# Mutating a minibinder against a Clostridium ljungdahlii protein

The target was the two component regulator three Y domain-containing protein of Clostridium ljungdahlii, possibly a single domain of it.

Target sequence: MTPKCAGEYEIDIYARNLSSTKNYDAKKQVRFMVAEAPPINNCRINTESKTFKCNEAVNFTVGCEGGKDIVYEFYLMEKGEWKVIQKYSKKNYYTFIPFTKGYYKLLALCKSSFSKLTYEDYHIVEIEVNE

Starting minibinder: GFEIKIRVRNFTHNMLEQLAGMLELSFEMGGYPPTSTTVKDGIIRFVFRPKLSKKELEEFVSKAIVLTKELAIVVIERNQ

Structure prediction before any mutation:
Amino acid sequence: MTPKCAGEYEIDIYARNLSSTKNYDAKKQVRFMVAEAPPINNCRINTESKTFKCNEAVNFTVGCEGGKDIVYEFYLMEKGEWKVIQKYSKKNYYTFIPFTKGYYKLLALCKSSFSKLTYEDYHIVEIEVNE
Amino acid sequence: GFEIKIRVRNFTHNMLEQLAGMLELSFEMGGYPPTSTTVKDGIIRFVFRPKLSKKELEEFVSKAIVLTKELAIVVIERNQ
Repeated sequence: MTPKCAGEYEIDIYARNLSSTKNYDAKKQVRFMVAEAPPINNCRINTESKTFKCNEAVNFTVGCEGGKDIVYEFYLMEKGEWKVIQKYSKKNYYTFIPFTKGYYKLLALCKSSFSKLTYEDYHIVEIEVNE
Repeated sequence: GFEIKIRVRNFTHNMLEQLAGMLELSFEMGGYPPTSTTVKDGIIRFVFRPKLSKKELEEFVSKAIVLTKELAIVVIERNQ
């Protein structure tokens, strides 16, 4: 059995205004340990199509492998703006009806209901809505 | 505008690409869409439109490092 990705990690962030002559104007560093991986993987959004028409219902379901008592949170991106359409719940499906043409993105987050992480896995799909 | 450069020790290029995509999404959702996102030479670079004061840059970086840690952990777990 291969061990999970336990170990020590380090993040450095440097920021500066593009007009600055300095290498950075602000800096932060954090070190952290990862002891165990979350049990969930392979989060998948399923739709019957990648293309829909205006005023046509878009139904999707979400599944994943692993975990226990899985909860799902959904986001929809419309015209460059993200909105939460479902806060974490056991409901693994959703329906919406787009009224304008364009490209939409669906984001699903999943986790075990007991998990303290913001999410354990996610999936994004893009759909096209035509007139 | 301003830029942010992010390095994560022990990340592969592919892991950095995953992290960059997740960060870009989060910045967009938070109202700060990057004008450029690149992953090159082990560094994720974001460029943003506004110029910020030193205090504002420090505040942004303080929030960004918390977010980056949370997302890096997700990437680590997915690449087992």

Every structure and outcome here was computed, and none was measured in an experiment.

## Round 1: p.Leu25Ile

We begin with p.Leu25Ile, which came out level with the starting design in the prediction. Leu25, in the binder's first helix, only grazed target Trp82, Leu107 and Ile124, and isoleucine made no lasting contact. There was apparently little to lose, and the starting design remained the incumbent.

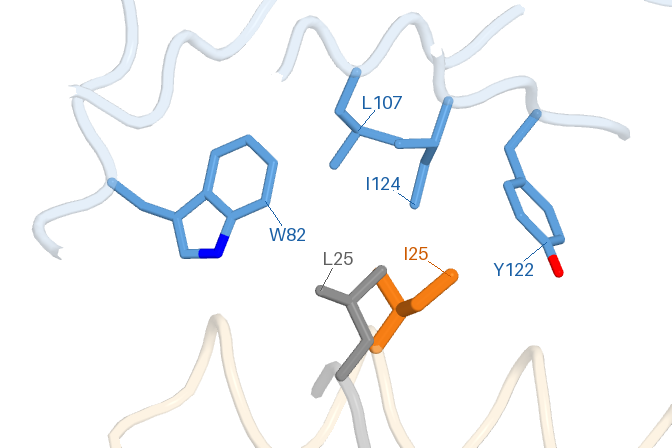
The p.Leu25Ile site with target Trp82, Leu107, Tyr122 and Ile124; in close-ups the old side chain is gray, the new one orange and target residues blue. These views use one predicted model apiece and draw its polar contacts as dashes; the text follows the consensus of the predictions, so the two can differ.

## Round 2: p.Ile6Leu/p.Met22Leu/p.Leu57Met

Next came p.Ile6Leu/p.Met22Leu/p.Leu57Met, a predicted tie that was not kept. On the binder's first strand, Leu6 rested against target Ile13 as isoleucine had. In the first helix, Leu22 lost methionine's contacts with target Tyr119 and Tyr122. In the second, flexible Met57 traded target Asp25 for Ala15, Asn17 and Ala26, while keeping Arg16. Gains and losses may have cancelled.

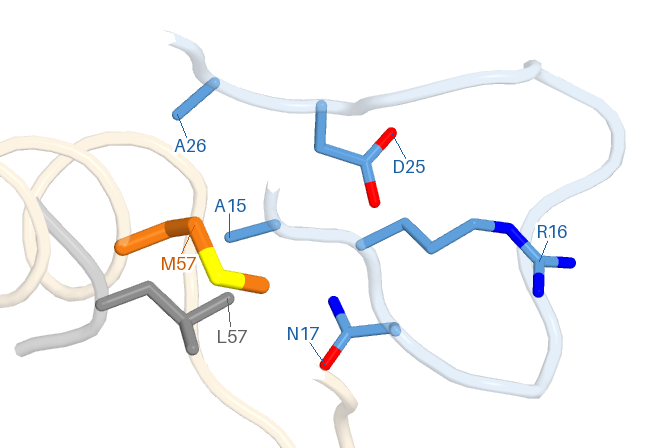
The p.Leu57Met site with target Ala15, Arg16, Asn17, Asp25 and Ala26.

## Round 3: p.Leu57Gln/p.Glu77Trp

With p.Leu57Gln/p.Glu77Trp, the prediction again hardly moved, and the incumbent stayed. Binder Gln57 kept leucine's neighbors, target Arg16 and Asp25, and its amide added a hydrogen bond to Asp25. Near the end of the second helix, binder Glu77 had hydrogen-bonded to the backbone of target Ala37. Tryptophan gave that up and lay against target Val34, Pro38 and Pro39, a chemically reasonable setting for an aromatic ring that brought no net advantage.

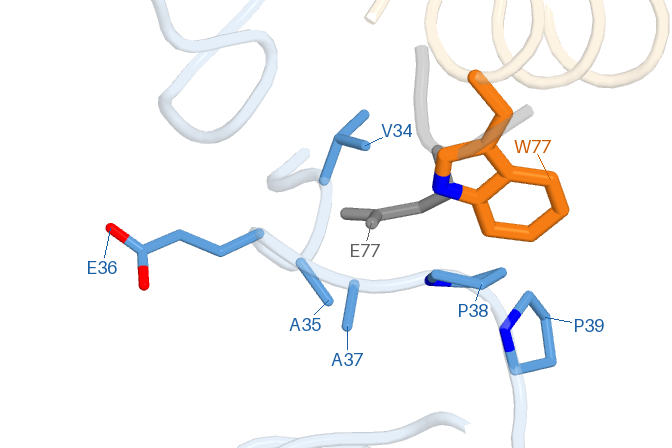
The p.Glu77Trp site with target residues Val34 through Pro39.

## Round 4: p.Ile6Met/p.Val47Gln/p.Leu57Phe

The combination p.Ile6Met/p.Val47Gln/p.Leu57Phe came out far behind in the prediction and was dropped. Binder Met6 still met target Ile13, and Gln47, on the third strand, skimmed target Leu18 as valine had. Binder Phe57 added target Ala15 to its neighbors, while binder Lys51 lost target Asn17. These small shifts do not explain so large a setback. A rigid ring at 57 or a polar group at 47 might have disturbed the binder's own packing, but neither was tested alone.

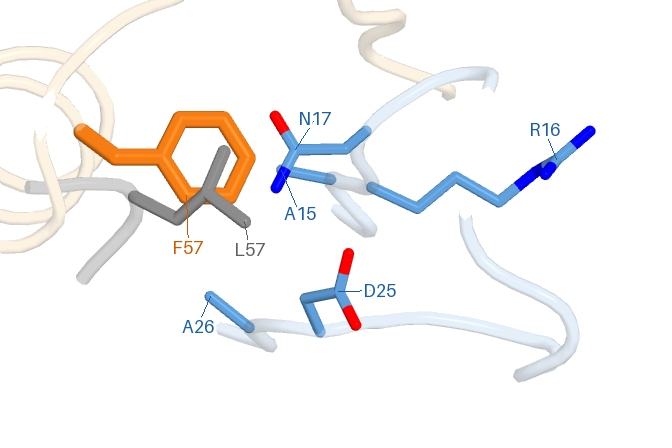
The p.Leu57Phe site with target Ala15, Arg16, Asn17, Asp25 and Ala26.

## Round 5: p.Leu52Phe

On its own, p.Leu52Phe drew even with the incumbent and was set aside. This binder loop residue hydrogen-bonded to target Asn17 through its backbone, before and after. Main-chain atoms are common to both amino acids, which probably explains why the swap mattered so little.

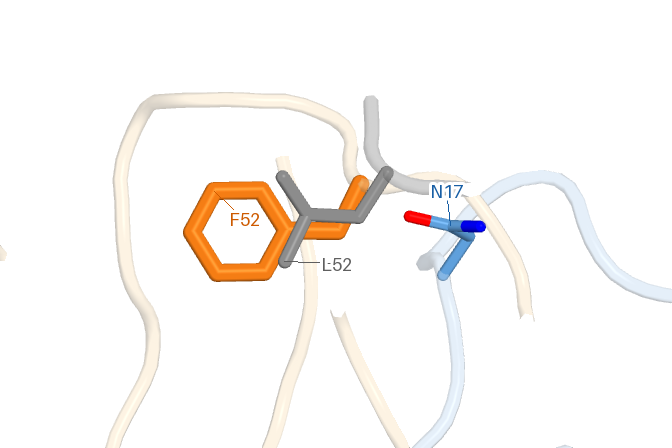
The p.Leu52Phe site with target Asn17.

## Round 6: p.Lys69Asn

The mutation p.Lys69Asn made no real difference to the prediction and was not adopted. From the binder's second helix, lysine lay against target Val30 and Phe32; asparagine kept both and also touched Ile11. With such nonpolar neighbors, the positive charge was seemingly dispensable.

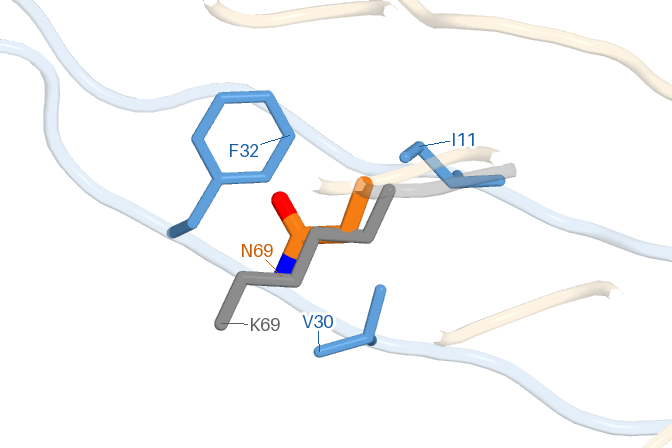
The p.Lys69Asn site with target Ile11, Val30 and Phe32.

## Round 7: p.Arg45Ile

Another tie followed from p.Arg45Ile, leaving the incumbent in place. Arg45, on the binder's third strand, had only brushed target Leu18, and the shorter isoleucine had no consistent partner. A salt bridge appeared between binder Arg7 and target Asp12, without any overall gain.

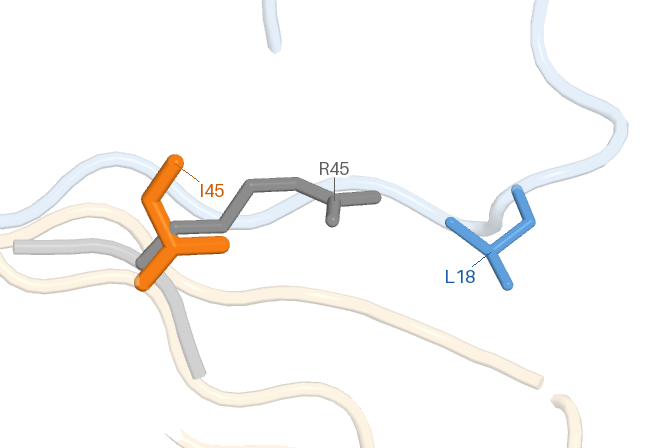
The p.Arg45Ile site with target Leu18.

## Round 8: p.Ala64Ser/p.Ile73Thr/p.Glu77Asn

The design carrying p.Ala64Ser/p.Ile73Thr/p.Glu77Asn came out ahead in the prediction and became the incumbent. All three mutations lay in the binder's second helix. Ser64, like alanine, hardly reached target Ile13, and the smaller, more polar Thr73 loosened isoleucine's contact with target Phe32. Asn77 kept the hydrogen bond to the backbone of target Ala37, now with a short, neutral side chain, but left Pro38.

Farther away, the backbone of binder Met22 gained a hydrogen bond to target Tyr119, while binder Glu28 met target Trp82 and binder Glu70 met target Leu117. The binder may have settled better as a whole, and no single mutation can take the credit.

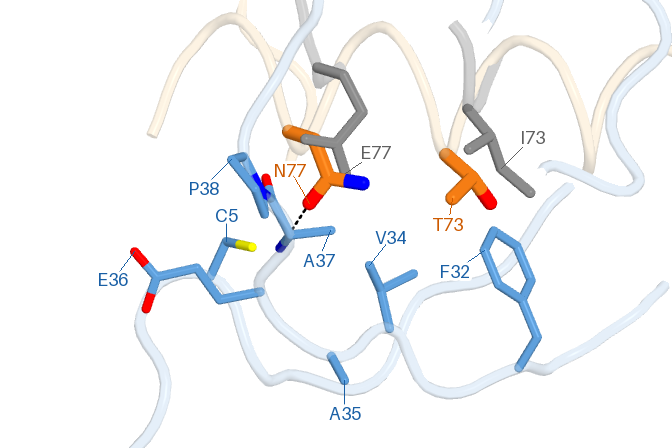
The p.Glu77Asn/p.Ile73Thr sites with target Cys5, Phe32 and Val34 through Pro38.

## Round 9: p.Asn77Gln

Then p.Asn77Gln fell behind the new incumbent in the prediction, so asparagine stayed. One methylene longer, binder Gln77 touched target Val34 as well as Ala37, and its hydrogen bond moved from the backbone of Ala37 to that of Ala35. The shorter amide probably fitted this design better. The Ala37 bond was unlikely to be the whole story, since the earlier tryptophan variant had lacked it and still tied.

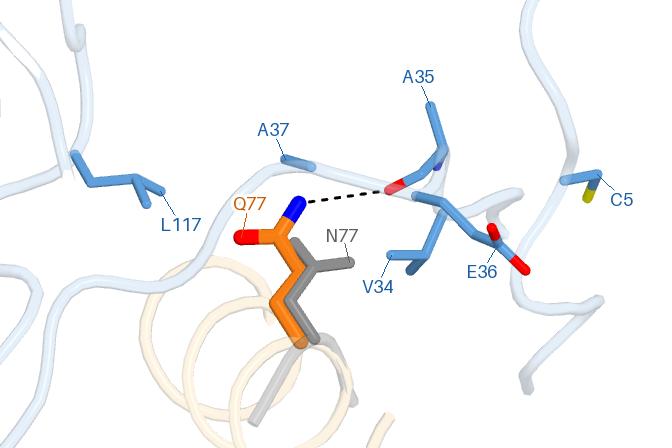
The p.Asn77Gln site with target Cys5, Val34 through Ala37, and Leu117.

## Round 10: p.Asn10Gly

For p.Asn10Gly, the predicted result was a draw, and the mutation was not retained. In the incumbent, this binder loop residue made only glancing contact with target Glu8 and Tyr9, and glycine made none that persisted. The side chain evidently contributed little.

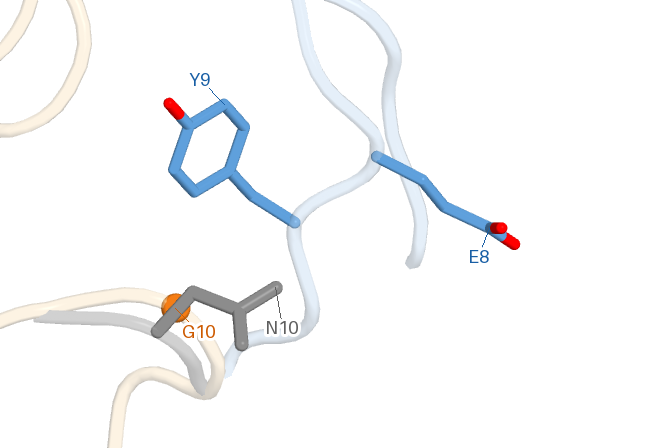
The p.Asn10Gly site with target Glu8 and Tyr9.

## Round 11: p.Arg7Tyr/p.Lys51Arg/p.Arg78Val

Together, p.Arg7Tyr/p.Lys51Arg/p.Arg78Val came out behind and were discarded. Binder Tyr7 preserved the backbone pairing with target Asp12, and Arg51, in a binder loop, stayed beside target Asn17 and added a hydrogen bond to Ser19. At the end of the second helix, however, uncharged Val78 could not replace arginine's salt bridge to target Asp121. The binder's first helix also lost its hydrogen bond to target Tyr119 and contacts with Leu107 and Trp82. The missing salt bridge was a plausible cause, though not an isolated one.

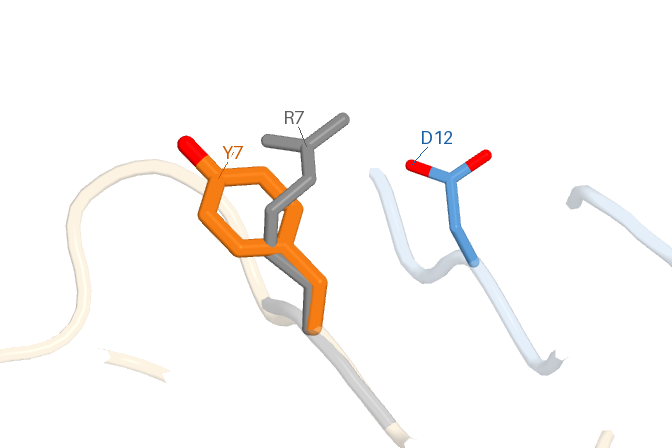
The p.Arg7Tyr site with target Asp12, with the old binder laid onto the new pose.

## Round 12: p.Ser26Gln

The single mutation p.Ser26Gln also trailed in the prediction, and serine was kept. From the binder's first helix, Ser26 had hydrogen-bonded to target Tyr119, whereas glutamine merely leaned against it. A small hydroxyl seems to have suited that spacing better than a long amide. A new hydrogen bond from binder Lys54 to the backbone of target Asp25 did not rescue the design.

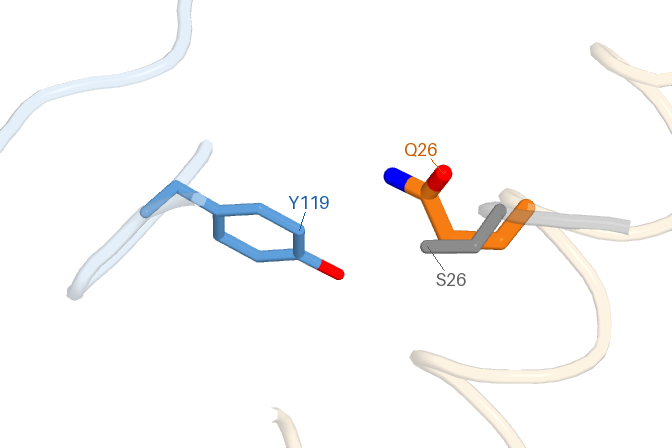
The p.Ser26Gln site with target Tyr119.

## Round 13: p.Arg7Ile/p.Ser62Asn/p.Ile76Glu

The prediction put p.Arg7Ile/p.Ser62Asn/p.Ile76Glu behind the incumbent, which stood. Binder Ile7 kept the backbone bond to target Asp12, and Asn62, in the second helix, was as marginal to target Lys28 as serine had been. Binder Ile76 had nestled against target Tyr9 and Val34; glutamate hydrogen-bonded to Tyr9 but lost Val34. A charge on this hydrophobic patch may have been costly, although the other mutations could share the blame.

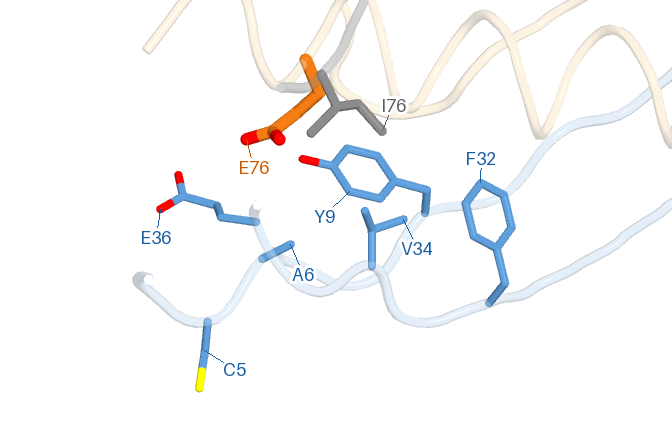
The p.Ile76Glu site with target Cys5, Ala6, Tyr9, Phe32, Val34 and Glu36.

## Round 14: p.Glu58Ala

With p.Glu58Ala, the design finished level and was not carried forward. In the binder's second helix, both glutamate and alanine scarcely reached target Ala26. The acid had no charged partner on the target, so removing it presumably cost little.

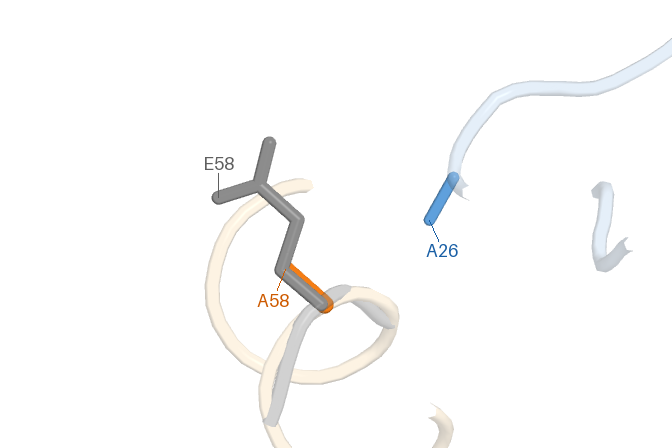
The p.Glu58Ala site with target Ala26.

## Round 15: p.Val8Ile/p.Glu28Leu

The pair p.Val8Ile/p.Glu28Leu landed behind in the prediction and was rejected. On the binder's first strand, the larger Ile8 lay against target Ile11 just as valine had. In the first helix, Leu28 retained only a trace of glutamate's contact with target Trp82, so a greasier side chain did not mean closer packing. Binder Met22 also lost target Tyr122. Either crowding at 8 or the change at 28 could have been responsible.

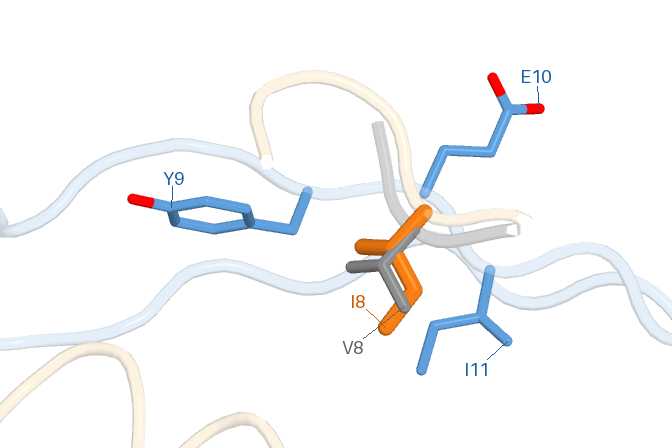
The p.Val8Ile site with target Tyr9, Glu10 and Ile11.

## Round 16: p.Met29Leu

The mutation p.Met29Leu came out ahead in the prediction and took over as incumbent. From the binder's first helix, leucine met the same target residues as methionine: Tyr75, Trp82 and Leu107. Nearby, binder Leu25 gained target Tyr119, while binder Met22 lost Tyr122. With the partners at 29 unchanged, the benefit may have come from shape, as leucine is branched and has less flexibility to give up on binding.

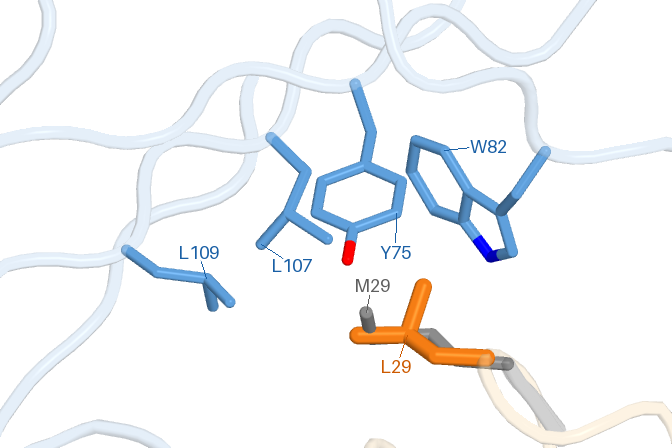
The p.Met29Leu site with target Tyr75, Trp82, Leu107 and Leu109.

## Round 17: p.Phe11Leu/p.Leu25Ile

With p.Phe11Leu/p.Leu25Ile, the prediction moved ahead again, and both mutations were kept. In its binder loop, Leu11 maintained phenylalanine's contact with target Tyr9. Binder Ile25 held on to target Leu107 and Tyr122 and exchanged Tyr119 for Ile124. Binder Met22 regained target Tyr122, and binder Asn77 added a hydrogen bond to the backbone of target Ala35.

Recall that p.Leu25Ile alone had tied in round 1, when that position hardly reached the target. The intervening mutations may have made it useful, or Leu11 may have supplied the gain.

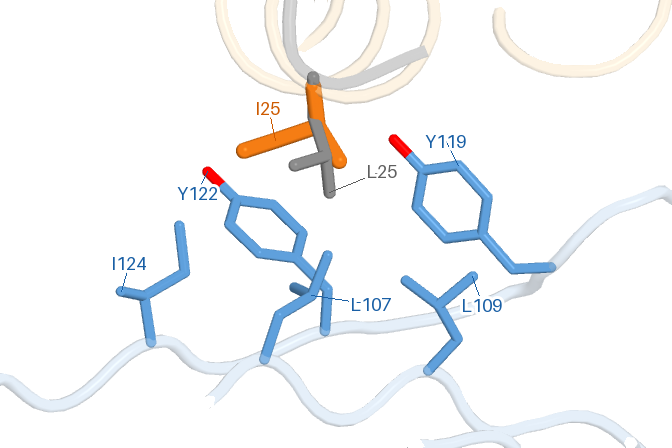
The p.Leu25Ile site with target Leu107, Leu109, Tyr119, Tyr122 and Ile124.

## The resulting design

That incumbent was the best overall, far ahead of the start in the prediction and with a confidently modelled interface. It carried p.Phe11Leu/p.Leu25Ile/p.Met29Leu/p.Ala64Ser/p.Ile73Thr/p.Glu77Asn.

Final sequence: GFEIKIRVRNLTHNMLEQLAGMLEISFELGGYPPTSTTVKDGIIRFVFRPKLSKKELEEFVSKSIVLTKELATVVINRNQ

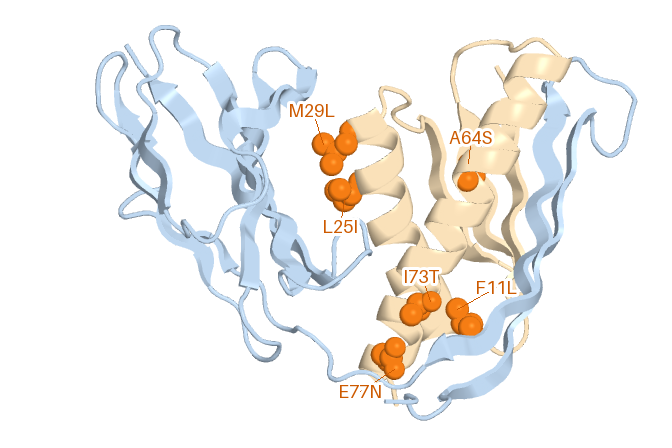
The final complex, with the target pale blue, the binder pale orange and side chains that differ from the start as orange spheres.

## What this target wants

The predictions favored a binder whose first strand paired, backbone to backbone, with target Glu10 through Leu18. Hydrophobic binder residues Ile4, Ile6 and Val8 met target Ala15, Ile13 and Ile11, while binder Glu3 and Arg9 formed salt bridges with target Arg16 and Glu10. These were constant features of the leading designs, and their individual value went untested.

In the binder's first helix, the predictions favored aliphatic side chains against the target's aromatic-rich patch. Leu29, facing target Tyr75, Trp82 and Leu107, had the clearest support, with Met22 and Ile25 alongside. Position 26 did better with serine than glutamine.

In the second helix, binder Val61, Ile65 and Ile76 covered hydrophobic target surface, Asn77 offered a short amide to the target backbone, and Arg78 paired with target Asp121. Binder positions 10, 45, 52, 58 and 69 tolerated the substitutions tried.

The predictions argued directly against glutamine at binder positions 26 and 77. More tentatively, because the mutations came in groups, they discouraged a charge at 76, the loss of Arg7 or Arg78, Ile8 with Leu28, and above all the combination of Met6, Gln47 and Phe57.